# Replacements in a minibinder against a YdhG-like protein

The target is a YdhG-like domain-containing protein from Chloroflexota.

Target: MRESHFLASAEVDRYLAFAPGPLKEIALELRNMVASVCPEATERILWGGLSYHNSRHGGPVKGAICQIELRRDHVRLSFIHGVRLMDRTSLLGGDRLSKRFLVLKSIEAAPWGEIRQLIEEAARLDPSTLTPLFHGKG

Starting binder: MVTVDLTGKNELEQLLTLAEGSDRLRAHYREQEATGSGRERRHGRAMIDAVDELLEALQDRKAIVEAQQ

Here is the predicted structure of the unmutated complex.
Amino acid sequence: MRESHFLASAEVDRYLAFAPGPLKEIALELRNMVASVCPEATERILWGGLSYHNSRHGGPVKGAICQIELRRDHVRLSFIHGVRLMDRTSLLGGDRLSKRFLVLKSIEAAPWGEIRQLIEEAARLDPSTLTPLFHGKG
Amino acid sequence: MVTVDLTGKNELEQLLTLAEGSDRLRAHYREQEATGSGRERRHGRAMIDAVDELLEALQDRKAIVEAQQ
């Protein structure tokens, strides 16, 4: 039996009430895609937006899949484990050890096919099998 | 006023508790930015930016601590 841990639609609508309309549209479309790809995900309001993790893998960092972050004039689709993703078209930015992100400013310009593939890959990451990013001596 | 309680929590639990409090604070300032005028709007924007930097740092620290375990 699958457990669904997505927030009630009313709670999400309330959370997004103050977002500019174009950004709200992007956030809701991303949310629909995450729900389609990762129905087992736990959704939280965390990390400046909607956070998704697989509770079988850990909490909202260790088990992280992606985050939909509401910024001033854009949405960031972020992947805490983004360095592990195969980013074939070089869509992801970021210079952190592991975290990567994609900046989205319009629903029409978004690369939805590539976004779906990134979310699918992120959902398959199992932290128990990942090679540590730090080498063993330091 | 947003408050957090770290009593009896290990480092990973403390980091998550701080993040949760920071997100509540962020939501408060987002409403202030959206509904305030003049100084209130600019203040809300500045506070959101500050909280976003804090959230990045908490996220990074939690990832580092988890990797050491």

All structures and outcomes here are computed predictions, not measurements.

## E to W at position 56

Against the starting binder, the initial template, the predicted binding outcome for W56 is a large loss. Binder E56 forms salt bridges with target R71, R76 and K99. Bulky, neutral tryptophan cannot, which may explain why the mutant has no reliable placement.

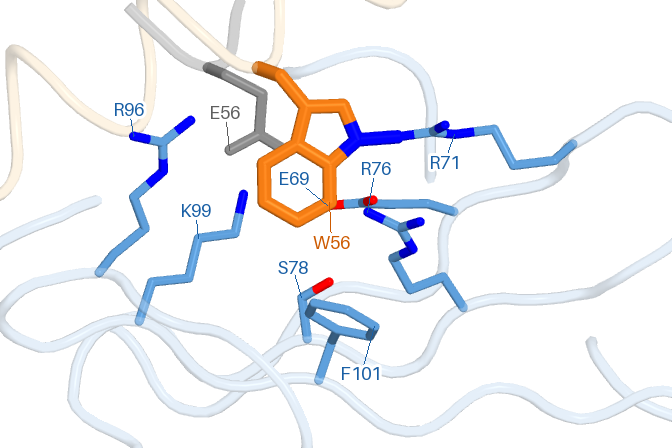
E to W at position 56, old side chain gray and new orange, with target residues including R71, R76 and K99 in blue. The close-ups each come from a single predicted structure, whose polar contacts are dashed; only those that persist from model to model count as bonds in the text.

## E to Q at position 31, L to I at position 58

These replacements are predicted to do little to binding. Binder position 31 loses steady contact with target F18, while position 58 settles against target W47, previously only grazed. The effects may cancel, or both be small.

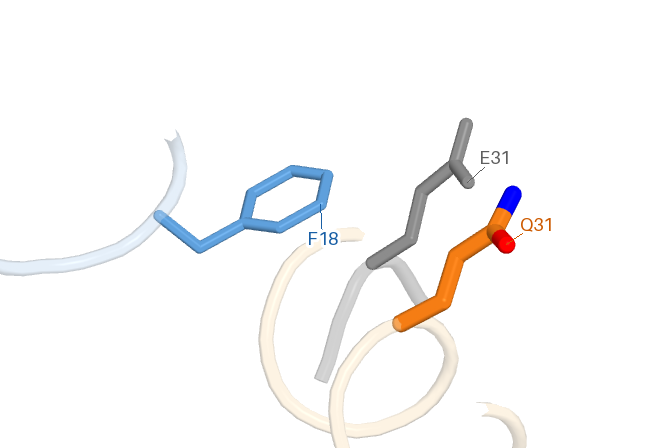
E to Q at position 31, with target F18.

## D to R at position 23

With R23, modelled binding is far weaker than the template's. Binder D23 touches target L46 and hydrogen-bonds to the backbone of target W47 and G48. Long, positive arginine probably cannot substitute, and the mutant's placement is uncertain.

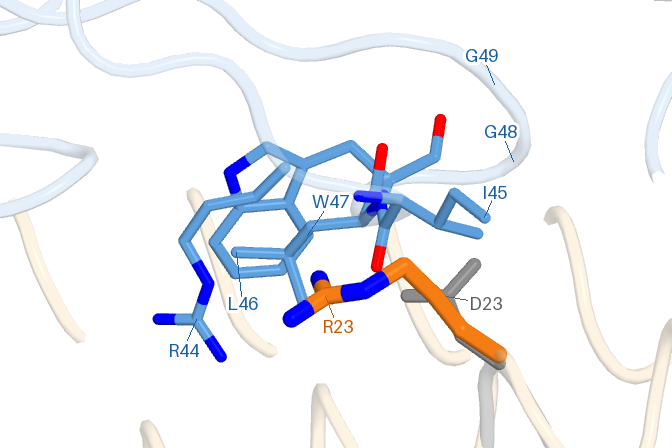
D to R at position 23, overlaid on the template's pose, with target L46, W47 and G48.

## R to Y at position 26, D to Y at position 60

On this prediction, the two tyrosines would make binding much weaker. Binder R26 hydrogen-bonds to the backbone of target L70, and binder D60 pairs with target R96. The mutant docks unconvincingly, and either replacement could be responsible.

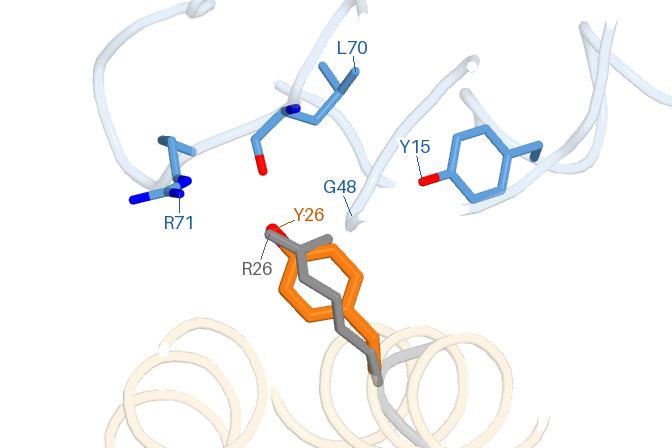
R to Y at position 26, overlaid on the template's pose, with target G48, L70 and R71.

## L to F at position 16, E to D at position 66

The computed outcome for this pair is a large loss. Binder F16 loses leucine's contact with target L46. The shorter binder D66 still touches target K62 but loses its backbone hydrogen bond and the neighboring V61. The binder shifts, and neither replacement is isolated.

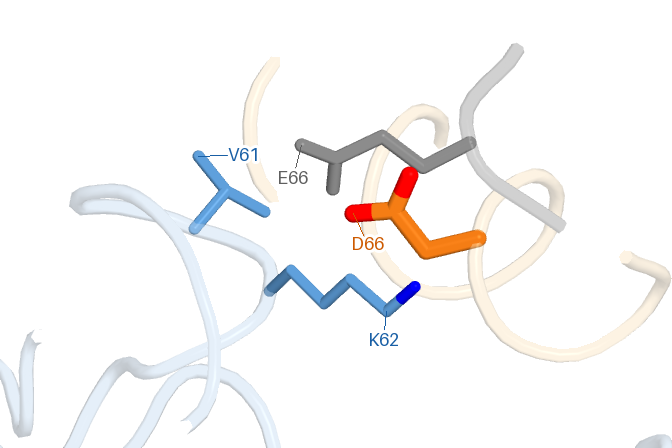
E to D at position 66, with target V61 and K62.

## D to W at position 52

W52 is predicted to reduce binding sharply. Binder D52 lies against target R71 in a salt bridge, whereas the mutant finds no dependable pose. Lost charge and added bulk are plausible causes.

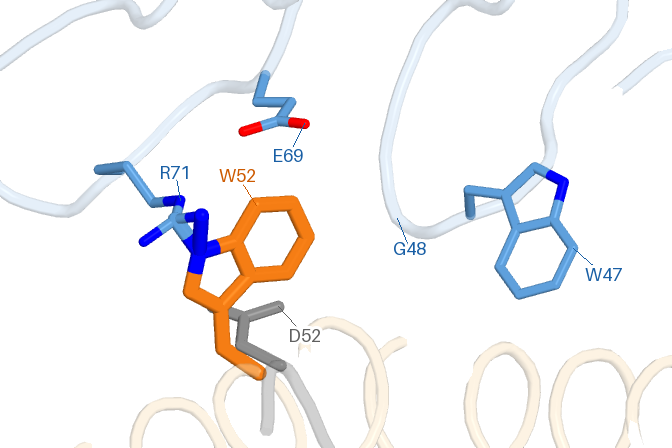
D to W at position 52, with target W47, E69 and R71.

## A to K at position 19, L to M at position 55

In this mutant, modelled binding is about as strong as the template's. Both positions still contact target W47. The binder shifts, losing its salt bridge to target R44 but gaining hydrogen bonds to target Q67, L97 and S98, perhaps in compensation.

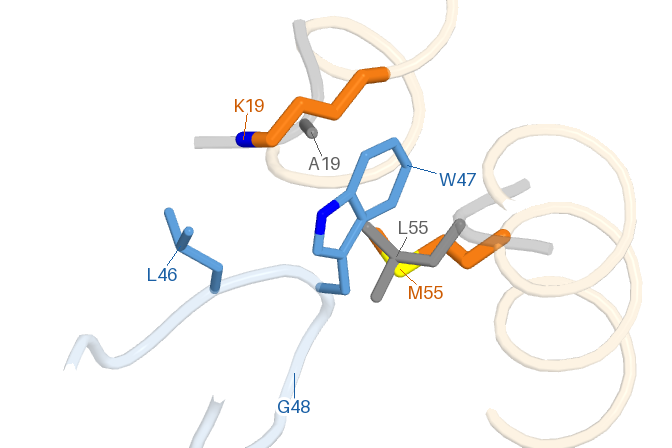
A to K at position 19 and L to M at position 55, with target W47.

## E to D at position 31

On this prediction, D31 would make binding weaker. Binder E31 rests on target F18, which the shorter aspartate hardly reaches. The earlier Q31 mutant loses that contact without penalty, albeit alongside I58, so the explanation is incomplete.

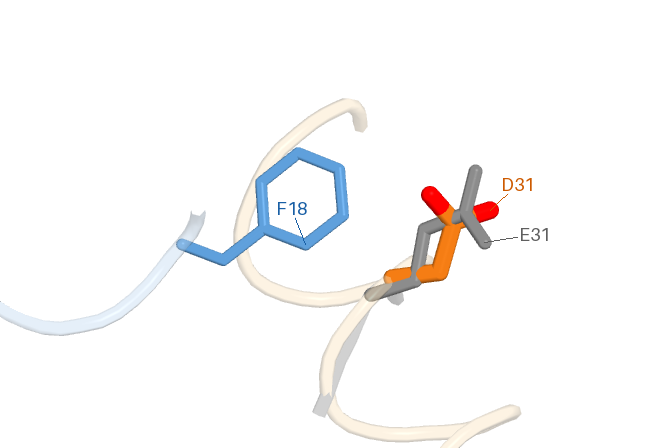
E to D at position 31, with target F18.

## L to I at position 55, A to Y at position 67

The predicted outcome for these replacements is a loss. Binder I55 stays on target W47, while binder Y67 trades target F134 for H81, L130, P132 and L133, hydrogen-bonding to H81. These contacts do not explain the decline.

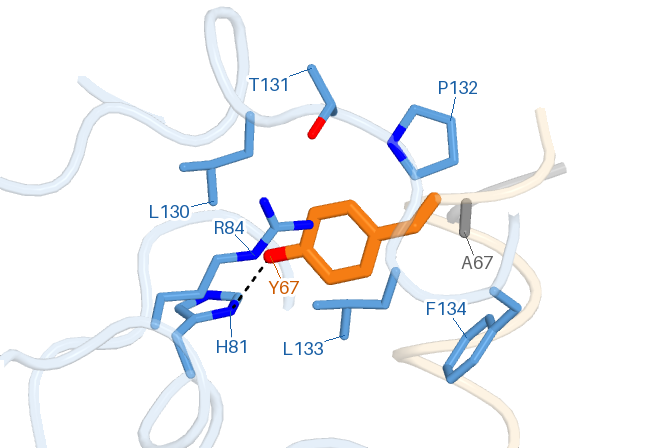
A to Y at position 67, with target H81, P132 and F134.

## A to G at position 19

G19 is predicted to leave binding about unchanged. Without its methyl group, this position only brushes target W47. The binder shifts, and new hydrogen bonds from its D60 to the backbone of target L97 and S98 may offset lost contacts.

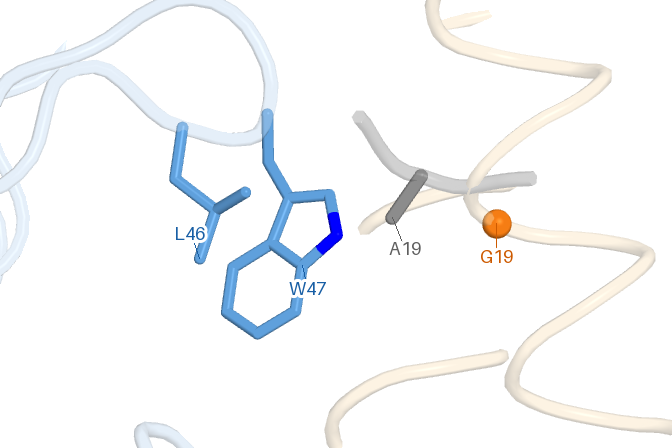
A to G at position 19, with target L46 and W47.

## E to F at position 66

With F66, computed binding is weaker than the template's. The ring contacts target K62, H81 and P127, but the pose shifts. Like binder D66, it lacks glutamate's contact with target V61 and hydrogen bond to the target K62 backbone, a possible cause.

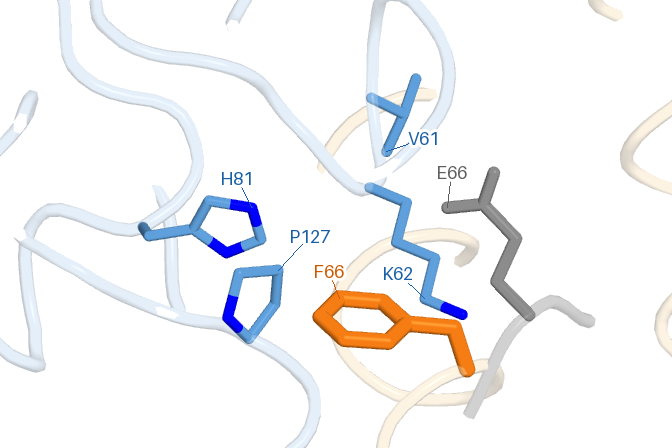
E to F at position 66, with target V61, K62, H81 and P127.

## A to V at position 63

On this prediction, V63 would make binding stronger. Binder A63 skims only target V61, whereas valine also lightly reaches target I80, L97 and S98, and binder I64 now meets L97. The larger hydrophobic group probably improves the fit. This mutant becomes the template.

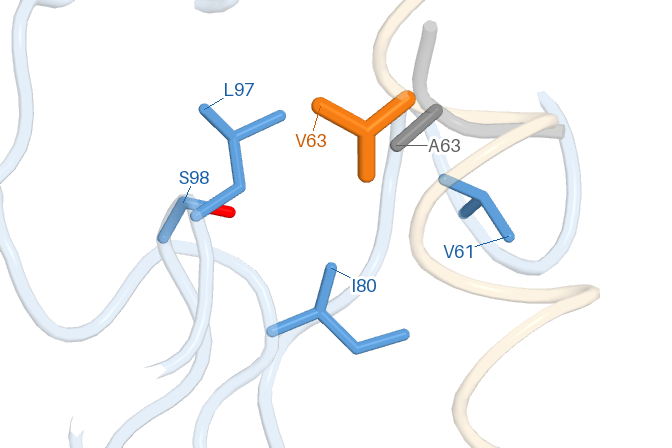
A to V at position 63, with target V61, I80, L97 and S98.

## R to Q at position 30, E to D at position 56

Against the new template, the computed outcome for this pair is a loss. Binder Q30 largely withdraws from target Y15 and F18. Binder D56 still forms salt bridges but no longer lies against target R96 and K99. Shorter reach at either position could be responsible.

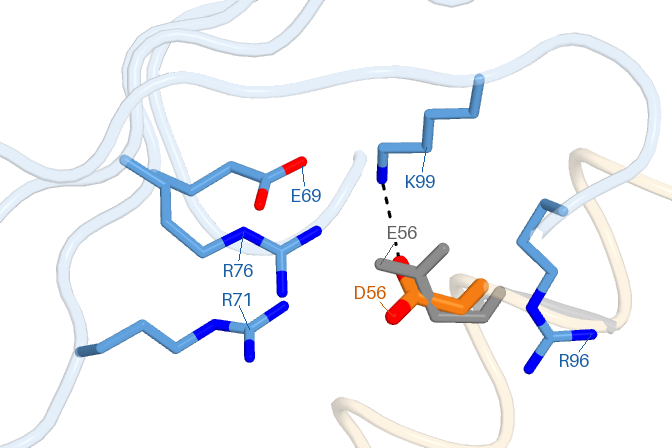
E to D at position 56, with target R71, R76, R96 and K99.

## A to F at position 19

F19 is predicted to have little effect on binding. It rests on target W47 as alanine does, with contacts both gained and lost elsewhere. This position appears tolerant of size.

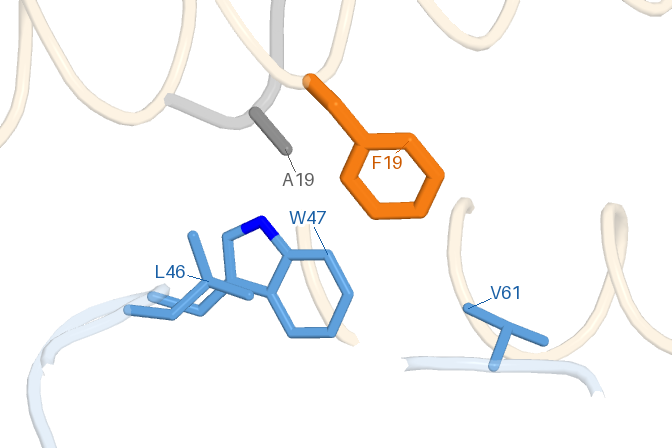
A to F at position 19, with target L46, W47 and V61.

## D to E at position 60, K to Y at position 62

In this mutant, modelled binding is stronger than the template's. Binder E60 stays against target R96, exchanging the salt bridge for a hydrogen bond to the target L97 backbone. Binder Y62 contacts target V61, whose hydrophobic surface may suit a ring better than lysine. Both replacements enter the template, their contributions unresolved.

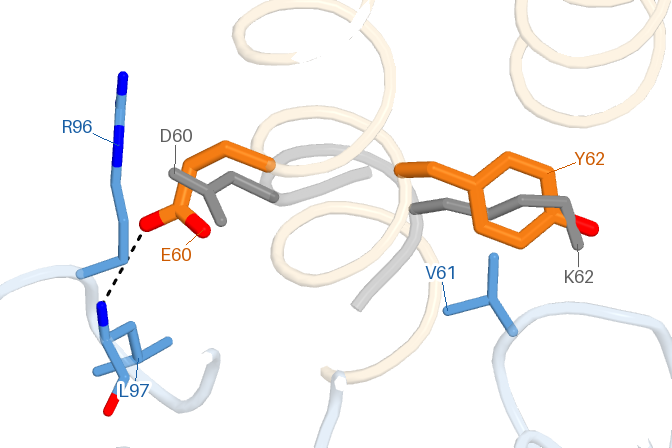
D to E at position 60 and K to Y at position 62, with target V61, R96 and L97.

## R to Q at position 30, Q to M at position 59

On this prediction, the pair would leave binding much the same. Binder Q30 loosens from target F18. Binder M59 keeps glutamine's contacts with target W47, I80 and K99 without its hydrogen bond. Tolerance of Q30 here hints that binder D56 explains the earlier loss, though neither is tested alone.

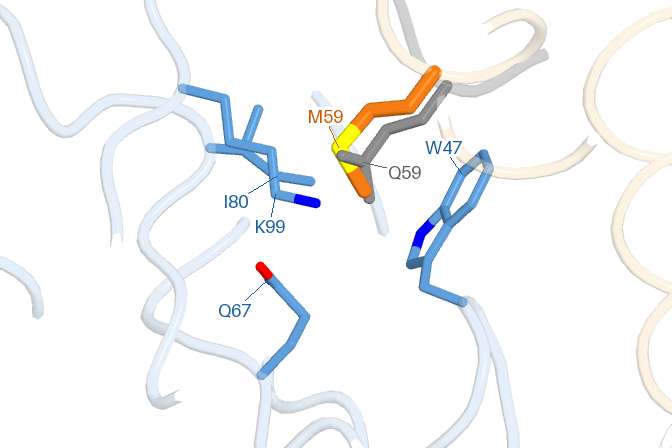
Q to M at position 59, with target W47, I80 and K99.

## E to D at position 60

The predicted outcome for restoring D60 is a wash. The salt bridge to target R96 returns, and the hydrogen bond to target L97 goes. Because this mutant keeps binder Y62, the tyrosine probably accounts for the earlier gain. The template retains E60.

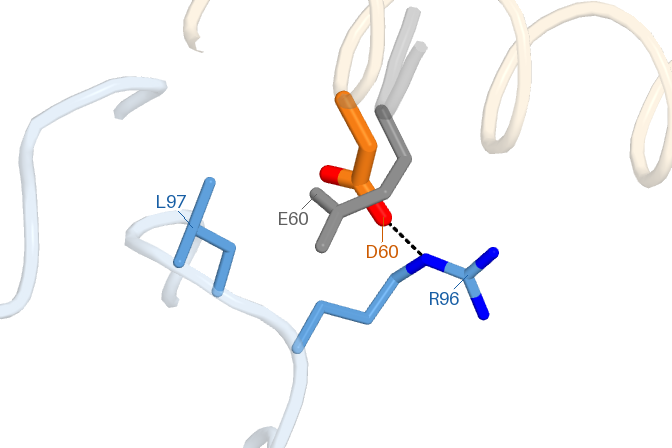
E to D at position 60, with target R96 and L97.

## L to I at position 55

I55 alone is predicted to do essentially nothing to binding. Isoleucine meets target W47 as leucine does. This implicates binder Y67 in the earlier paired loss, although the template differs.

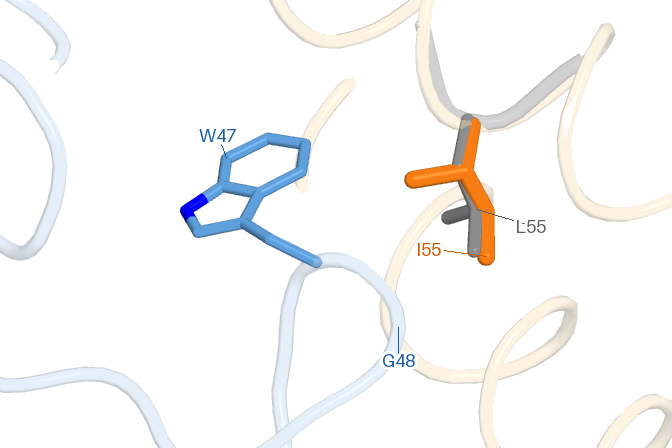
L to I at position 55, with target W47 and G48.

## The final design

The best design carries A to V at position 63, D to E at position 60 and K to Y at position 62. Its interface is confidently modelled, and its predicted binding is far better than the starting binder's.

Final binder: MVTVDLTGKNELEQLLTLAEGSDRLRAHYREQEATGSGRERRHGRAMIDAVDELLEALQERYVIVEAQQ

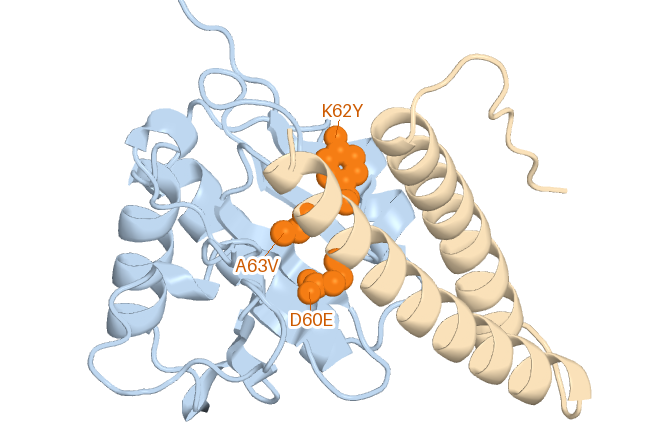
The final complex, target pale blue and binder pale orange, with replaced side chains as orange spheres.

## What the target wants from a binder

The predictions favor acidic binder residues D52 and E56 facing the target's basic R71, R76 and K99, and binder D23 against the backbone of target W47 and G48. They also favor binder E66 at the target K62 backbone and, near target V61, valine at position 63 and probably tyrosine at 62.

Around target W47 there is latitude: binder position 19 accepts small or large side chains, and 55 accepts leucine, isoleucine or methionine. Either acid serves at binder position 60.

The predictions disfavor bulky, nonacidic replacements at binder positions 23, 52, 56 and 66, aspartate at 31 and probably tyrosine at 67. Touching more target residues does not by itself improve predicted binding.